User: The target is glutathione peroxidase from Rhodobacterales.

Target sequence: MTMVGRRAVLVSLVAMLAGPIWGAEDAEMDFTFNSIDGAEIRLSDFIGKPVLVVNTASLCGFTYQYEQLQALHEAYDGKAVVLAIPSEDFGGQEYASEAEVKEFCSVNFGLTLPMTEITRVLGTDRHPFYDWAATQGIEPRWNFHKILIGPDGEIVREFPTPVRPDSPEITEAIESLIAQGYPGPA

Starting minibinder sequence: ELEELVERARKADPKDRKGFGEAADEFLIQAFEIAKGLPPEEAKRFVDEAYEIAEQLSRDFQERRKQ

Co-folded model of the target and the binder:
């Protein structure tokens, strides 16, 4: 039998391996949270926009930053995402239920930014998003730690608790990413 | 003052999460303010050490809550 038959089989196998299994860019940002309202928040829906991910807590001394996060949400509506992820992992400084968190944030700060359910951000049972960040040496160190994700879904920077959401350090980083745009996959 | 805040957090009643948080957060706030008066490399190290203390306080407190 000739080499032609073997060549055709090998070509078919190579073509299959090069196929559509790469439709998601390395499956990056393939993370899902439940929202505080019980809906679904898919981080892959945010591809094309910078995302400021902030782990929050309602019973701590840094809640003044909620107002600043809301201001960013309003200033960058449609151009960037501000995502709050409530957690009790730093000293248990969060309410026991999502209903209480939502009421506190709504009554005291009028928040309309997207917010997840109460989520683990430390330890072996932390949300997969935080496992992924940890593989890159990035872990929250306290309440109101910020992780800035570019429009391509890659972590660009992190900001520690004392860096205010409305500081030039954060706003200039977000605006730079917005200005760069996202041409999409080549 | 930092030592007093650390001791307050260390002694916080396991059922008093707000009291723990007030002490630990104020410790971090005071540490961050001190760091503003330091050269950049020393400020970074000082803040890192403050975080290490707060993280340990948080772990110890959360452990006491489970007992």
């Amino acid at each position: 039998m000739t080499m032609v038959g073997r060549r055709a089989v090998l070509v078919s196998l190579v073509a299959m391996l090069a196929g559509p299994i790469w439709g998601a860019e390395d499956a990056e940002m393939d993370f899902t949270f439940n929202s505080i309202d019980g809906a679904e928040i898919r981080l892959s829906d945010f591809i094309g926009k910078p995302v400021l991910v902030v782990n929050t807590a309602s019973l701590c001394g840094f809640t003044y930053q909620y107002e600043q996060l809301q201001a960013l949400h309003e200033a960058y509506d449609g151009k960037a995402v501000v995502l709050a992820i409530p957690s009790e992992d730093f000293g248990g400084q969060e309410y026991a239920s999502e209903a209480e968190v939502k009421e506190f944030c709504s009554v005291n700060f009028g928040l309309t930014l997207p917010m997840t359910e109460i989520t683990r951000v430390l330890g072996t049972d932390r949300h997969p998003f935080y496992d992924w960040a940890a593989t890159q040496g990035i872990e929250p160190r306290w309440n109101f730690h910020k992780i800035l994700i570019g429009p391509d879904g890659e972590i660009v920077r992190e900001f520690p608790t004392p860096v205010r959401p409305d500081s030039p350090e954060i706003t200039e980083a977000i605006e730079s990413l917005i200005a760069q745009g996202y041409p999409g996959p080549a | 003052e930092l030592e007093e805040l650390v001791e307050r957090a260390r002694k916080a009643d396991p059922k008093d999460r707000k009291g723990f948080g007030e002490a630990a957060d104020e410790f971090l706030i005071q540490a961050f303010e001190i760091a503003k008066g330091l050269p950049p490399e020393e400020a970074k190290r000082f803040v890192d050490e403050a975080y290490e203390i707060a993280e340990q306080l948080s772990r110890d407190f959360q452990e006491r809550r489970k007992q």

All structures and binding effects discussed here are computed, not measured. What does E1G+Q62M do to the binder?

Model: Binder Glu1 has no steady target contact, while Gln62, on helix 3, hydrogen-bonds to the backbone of target Glu88 and rests on Gly91. Predicted binding is improved, and this variant becomes the parent for further changes. Met62 gives up the hydrogen bond and lies across target Gly91 and Gly92, while Gly1 stays unengaged. A flexible nonpolar side chain may suit the exposed backbone of these glycines, though neither change is tested alone.

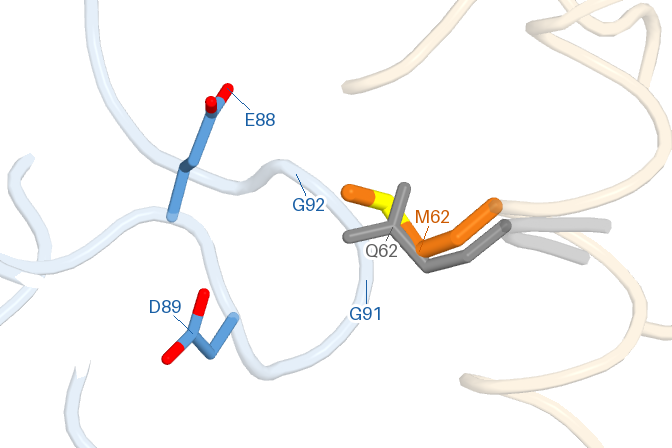
Q62M is shown near target Glu88, Asp89, Gly91 and Gly92, with the old side chain gray, the new one orange and target residues blue. In every panel, a dashed line is a polar contact in that particular model; only those that persist from model to model count as bonds in the text.

User: What about R17E+L28H?

Model: On binder helix 2, Arg17 touches target Gly92 and hydrogen-bonds to the Glu94 backbone, and Leu28 leans on target Trp142. The pair greatly reduces predicted binding. Glu17 only grazes target Leu59, while His28 meets target Phe62 and hydrogen-bonds to Trp142. The binder shifts, and its Phe20, Ala24 and Asp25 lose contacts. The charge reversal, the polar ring in a nonpolar spot, or both could be responsible.

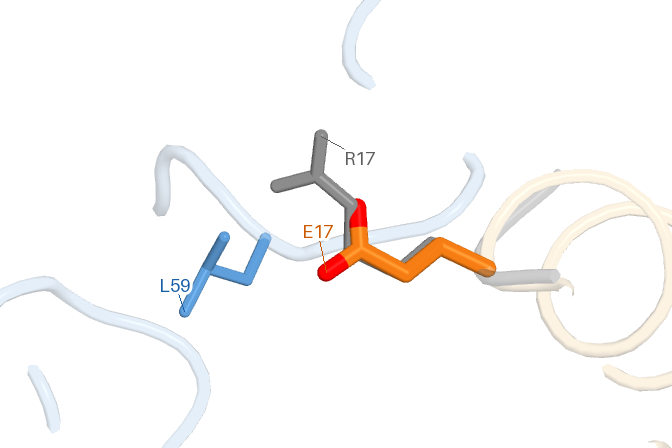
R17E is shown near target Leu59, with the old binder laid onto the new pose.

User: And F32H?

Model: Binder Phe32, on helix 2, sits against target Pro162. Predicted binding is essentially unchanged, so the parent stays. His32 touches target Pro160 and Pro162, suggesting that another flat ring can serve against these prolines.

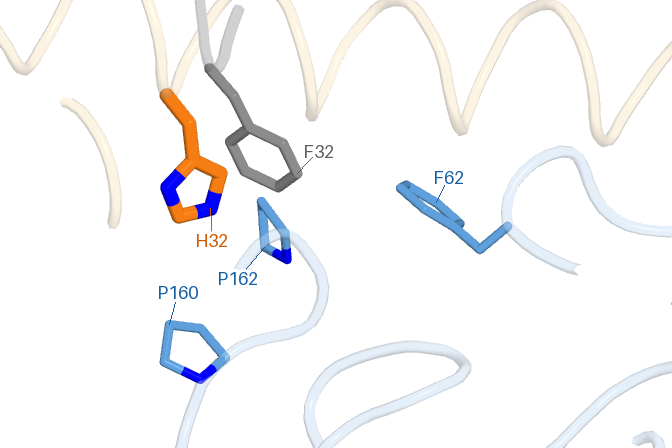
F32H is shown with target Phe62, Pro160 and Pro162.

User: How does A24K+E55V fare?

Model: Binder Ala24, on helix 2, nestles against target Trp142, and Glu55, on helix 3, forms a salt bridge with target Arg141. Predicted binding is sharply reduced. The binder cannot be placed reliably, so there are no new contacts to interpret. A long, charged lysine may not fit where alanine does, but the valine could contribute too.

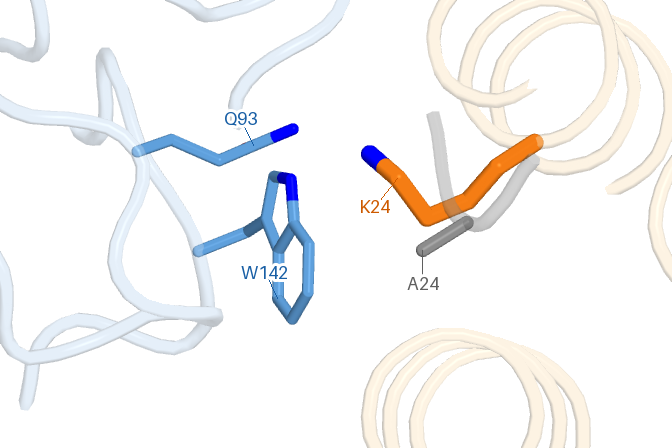
A24K is shown with target Gln93 and Trp142.

User: What happens with A23G?

Model: Binder Ala23, on helix 2, makes no lasting contact with the target. The change improves predicted binding and is carried forward. Gly23 makes none either, but binder Phe20 now reaches target Gln93 and Trp142, and binder Phe32 reaches target Thr161. Glycine usually destabilizes a helix, yet here it may let neighboring residues settle closer to the target.

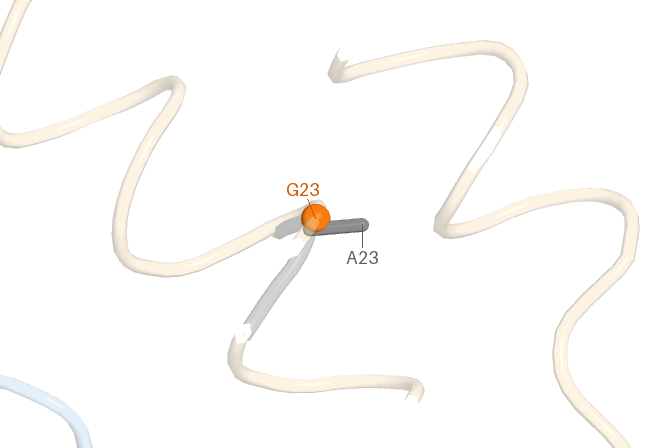
A23G is shown, with no target residue close enough to draw.

User: What comes of F20Y+F32I+D48S+M62Q?

Model: Binder Phe20 covers target Gly91, Gln93 and Trp142, and Phe32 covers target Phe62, Thr161 and Pro162. Binder Asp48 forms a salt bridge with target Arg141, and Met62 lies on the glycine pair. Together the changes leave predicted binding far reduced. Tyr20 misses Trp142, Ile32 keeps only Pro162, and Ser48 hardly reaches Arg141. Gln62 hydrogen-bonds to the backbone of target Asp89 and Gly92, which apparently cannot offset the lost packing and salt bridge. No single change can be blamed.

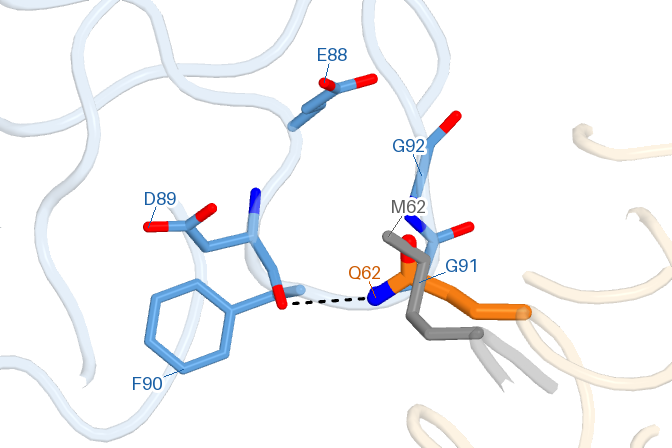
M62Q is shown with target Glu88, Asp89, Phe90, Gly91 and Gly92.

User: And E22K+E55Q?

Model: Binder Glu22 has no regular partner on the target, while Glu55 pairs with target Arg141. Predicted binding stays about the same, and the parent is kept. Lys22 remains unengaged, and Gln55 hydrogen-bonds to the Arg141 backbone, so this salt bridge appears replaceable.

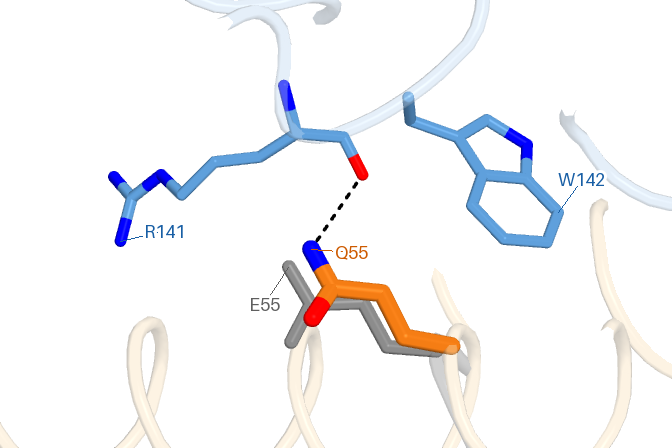
E55Q is shown with target Arg141 and Trp142.

User: What does D25E+E52Y do?

Model: Binder Asp25, on helix 2, fits against target Cys60, Gly61 and Phe62, hydrogen-bonding to the Gly61 backbone, Gln93 and Trp142. Binder Glu52 just brushes target Arg141. Here predicted binding is strongly reduced. Glu25 still touches Gly61 and Phe62 but makes none of those hydrogen bonds, and Tyr52 has no steady contact. The extra methylene probably pushes the carboxylate out of position, although that change is not isolated.

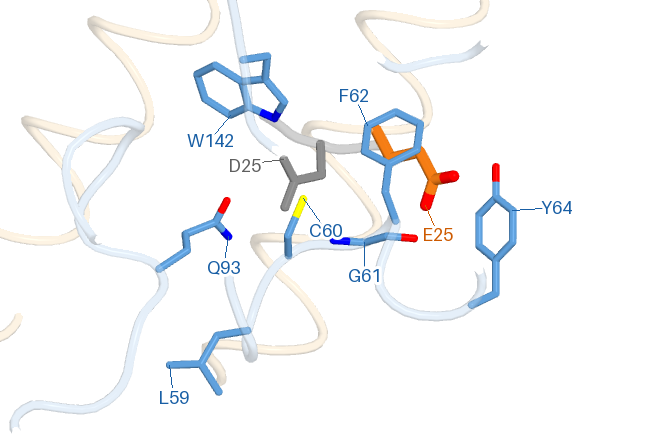
D25E is shown with target residues including Cys60, Gly61, Phe62, Gln93 and Trp142.

User: How about F32Q+E52L?

Model: Binder Phe32 spans target Phe62, Thr161 and Pro162, while Glu52 is at the fringe of target Arg141. There is a large reduction in predicted binding. Gln32 retains only Pro162, Leu52 finds no partner, and the binder moves, pulling its Phe20 off target Gly91, Gln93 and Trp142. Since histidine is tolerated at 32, losing the ring may matter more than gaining polarity, though Leu52 could share the blame.

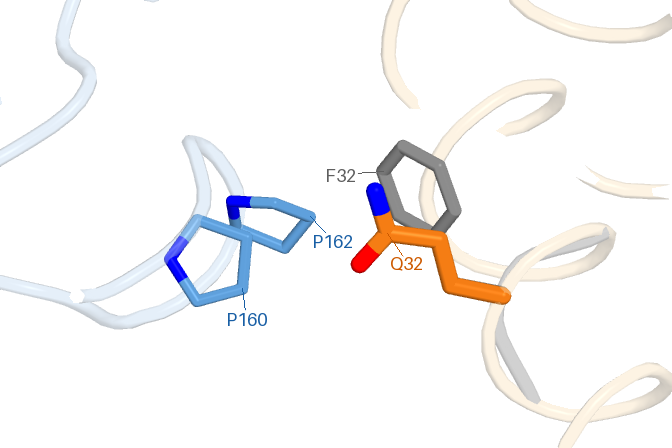
F32Q is shown near target Pro160 and Pro162, with the old binder laid onto the new pose.

User: What about A24I?

Model: Binder Ala24 offers target Trp142 a single methyl group. Isoleucine greatly reduces predicted binding. It still touches Trp142, but binder Phe20 loses target Gln93 and Trp142, and binder Phe32 loses target Phe62. The added bulk likely props helix 2 away from the surface.

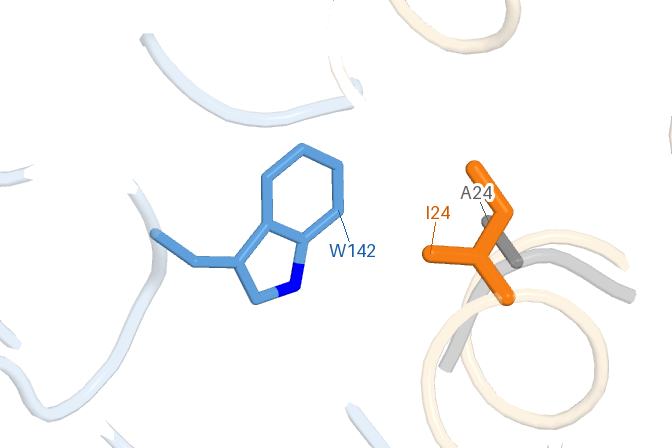
A24I is shown with target Trp142.

User: And P39G?

Model: Pro39 sits in a binder loop without steady target contact. Predicted binding is practically unchanged, and the change is not kept. Gly39 also stays out of the interface, which probably explains the indifference.

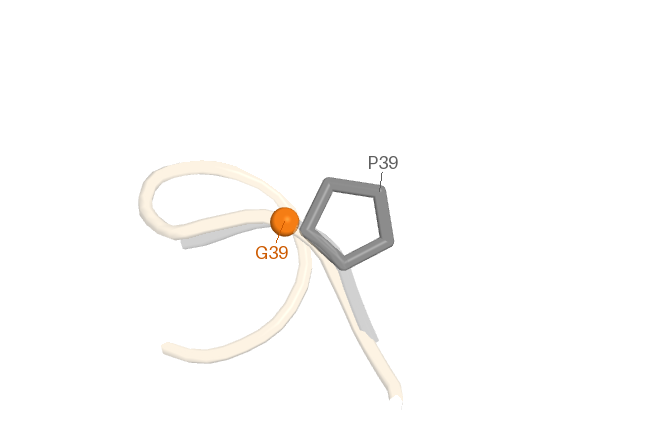
P39G is shown, with no target residue near enough to draw.

User: What is the effect of L28W?

Model: Binder Leu28 rests against target Trp142. With tryptophan there, predicted binding is much reduced. Trp28 touches both target Phe62 and Trp142, but binder Phe20 loses target Gln93 and Trp142, and binder Asp25 loses target Cys60. The large ring seems to gain its own contact at its neighbors' expense.

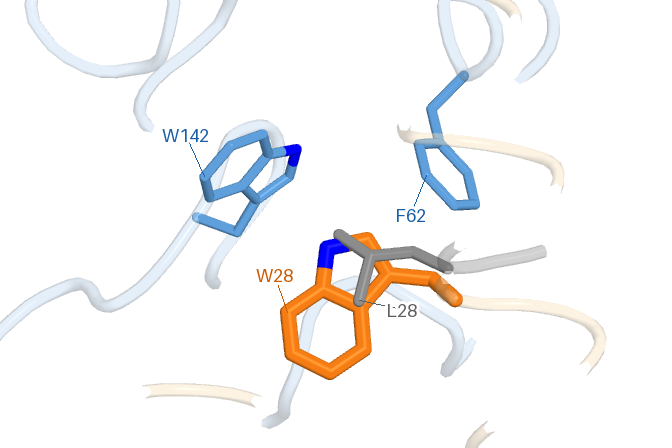
L28W is shown with target Phe62 and Trp142.

User: How does F20N+A24F turn out?

Model: Both binder residues touch target Trp142, and Phe20 also covers target Gly91 and Gln93. Predicted binding is heavily reduced. Asn20 has no stable contact, while Phe24 meets Gly91 and Trp142. Binder Ser58 loses target Phe90, and binder Met62 loses Gly91. Moving the ring one helical turn apparently fails to replace Phe20 and may unsettle helix 3.

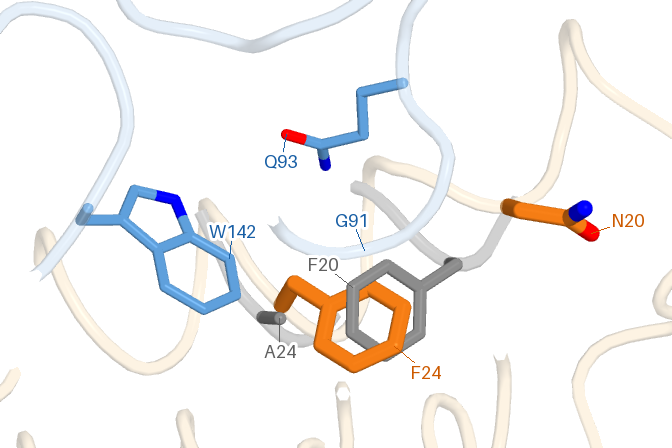
F20N+A24F is shown with target Gly91, Gln93 and Trp142.

User: What about E55M?

Model: Binder Glu55 makes its salt bridge to target Arg141. Methionine leaves predicted binding roughly unchanged, so the parent stands. Met55 lies against target Phe90 and Trp142 instead, and this nonpolar contact may compensate for the lost charge pair.

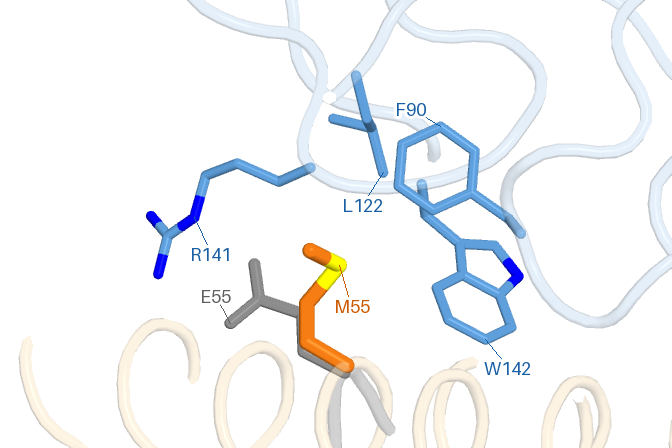
E55M is shown with target Phe90, Leu122, Arg141 and Trp142.

User: And A24E?

Model: Binder Ala24 contacts only target Trp142. Predicted binding is reduced by a wide margin. Glu24 keeps that contact, but binder Phe20 comes away from target Gln93 and Trp142, and binder Ser58 from target Phe90. As both charged and nonpolar replacements do poorly, size is the likely common problem.

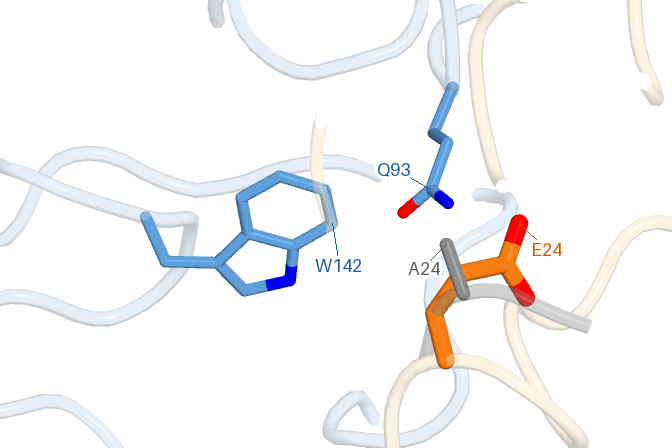
A24E is shown with target Gln93 and Trp142.

User: What does K11N+R17P+Y51F+E55Q do?

Model: Binder Lys11, on helix 1, has no steady contact, and Arg17 touches target Leu59 and Gly92 and hydrogen-bonds to the Glu94 backbone. On binder helix 3, Tyr51 lies against target Arg141 and Trp142 and hydrogen-bonds to Thr161, while binder Glu55 pairs with Arg141. Predicted binding is improved, making this the new parent. Asn11 stays unengaged, and Pro17 rests on target Gly92 and Gln93. Phe51 loses the hydrogen bonds but contacts target Arg141, Trp142, Pro160 and Thr161, and Gln55 bonds to the Arg141 backbone. E55Q looks neutral in its earlier pairing, so broader packing by Phe51 or a rigid proline early in helix 2 may explain the gain, but neither is isolated.

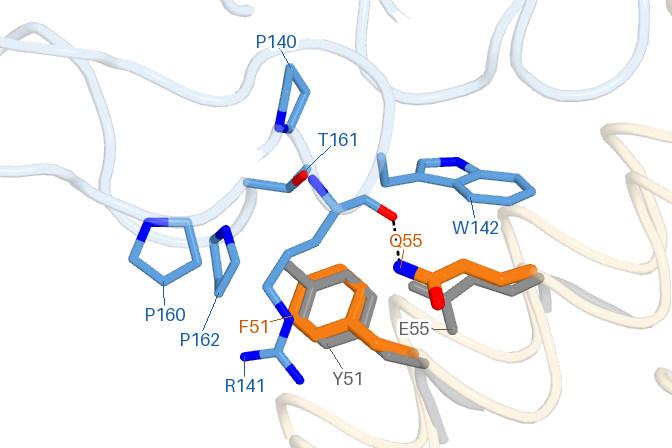
Y51F+E55Q is shown with target Pro140, Arg141, Trp142, Pro160, Thr161 and Pro162.

User: How about D48Q+A54Y?

Model: On binder helix 3, Asp48 forms a salt bridge with target Arg141, and Ala54 abuts target Trp142. Predicted binding is severely reduced. No dependable arrangement of the complex emerges, so contacts cannot explain the result. Tyrosine may crowd Trp142, and losing the charge pair may add to the cost.

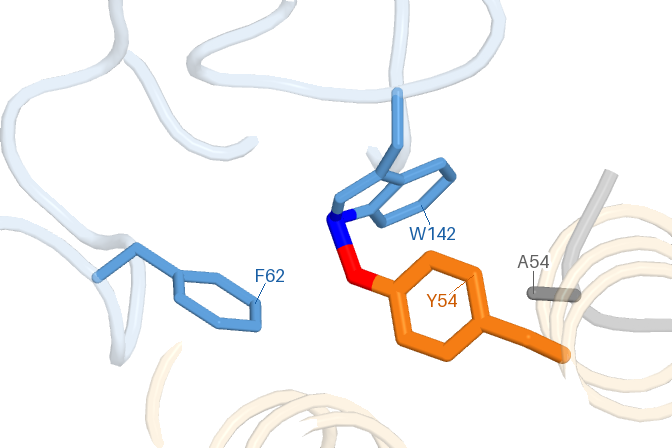
A54Y is shown with target Phe62 and Trp142.

User: Which design is best overall, and what does this target want?

Model: The best carries E1G+K11N+R17P+A23G+Y51F+E55Q+Q62M. Its predicted binding is greatly improved over the start, and its interface is modelled with confidence.

Final sequence: GLEELVERARNADPKDPKGFGEGADEFLIQAFEIAKGLPPEEAKRFVDEAFEIAQQLSRDFMERRKQ

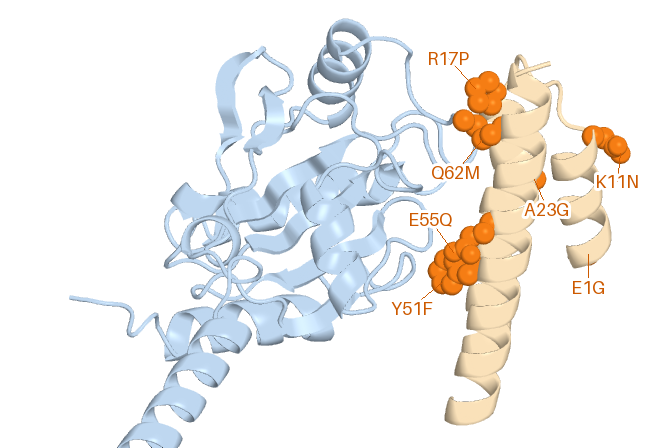
The whole final complex is shown with the target pale blue, the binder pale orange and side chains that differ from the start as orange spheres.

The predictions favor two helices fitted closely around target Trp142, with small alanines at binder positions 24 and 54, a medium-sized leucine at 28, and phenylalanines at 20 and 51. The case for staying small is firmest at 24, where single changes test it.

They also favor a short, hydrogen-bonding aspartate at binder position 25 beside target Gly61, a flat ring at 32 against target Pro162, and an aspartate at 48 facing target Arg141, though this evidence comes mostly from combined changes. Binder Pro17, Ser58, Phe61 and Met62 cover the target loop around Gly91 and Gly92, and binder Gly23 seems to help indirectly. Position 55 accepts glutamate, glutamine or methionine.

The predictions argue against added bulk around Trp142, a longer side chain at 25, and removal of the rings at 20 or 32. A new contact appears to be worth little if it displaces the ones around it.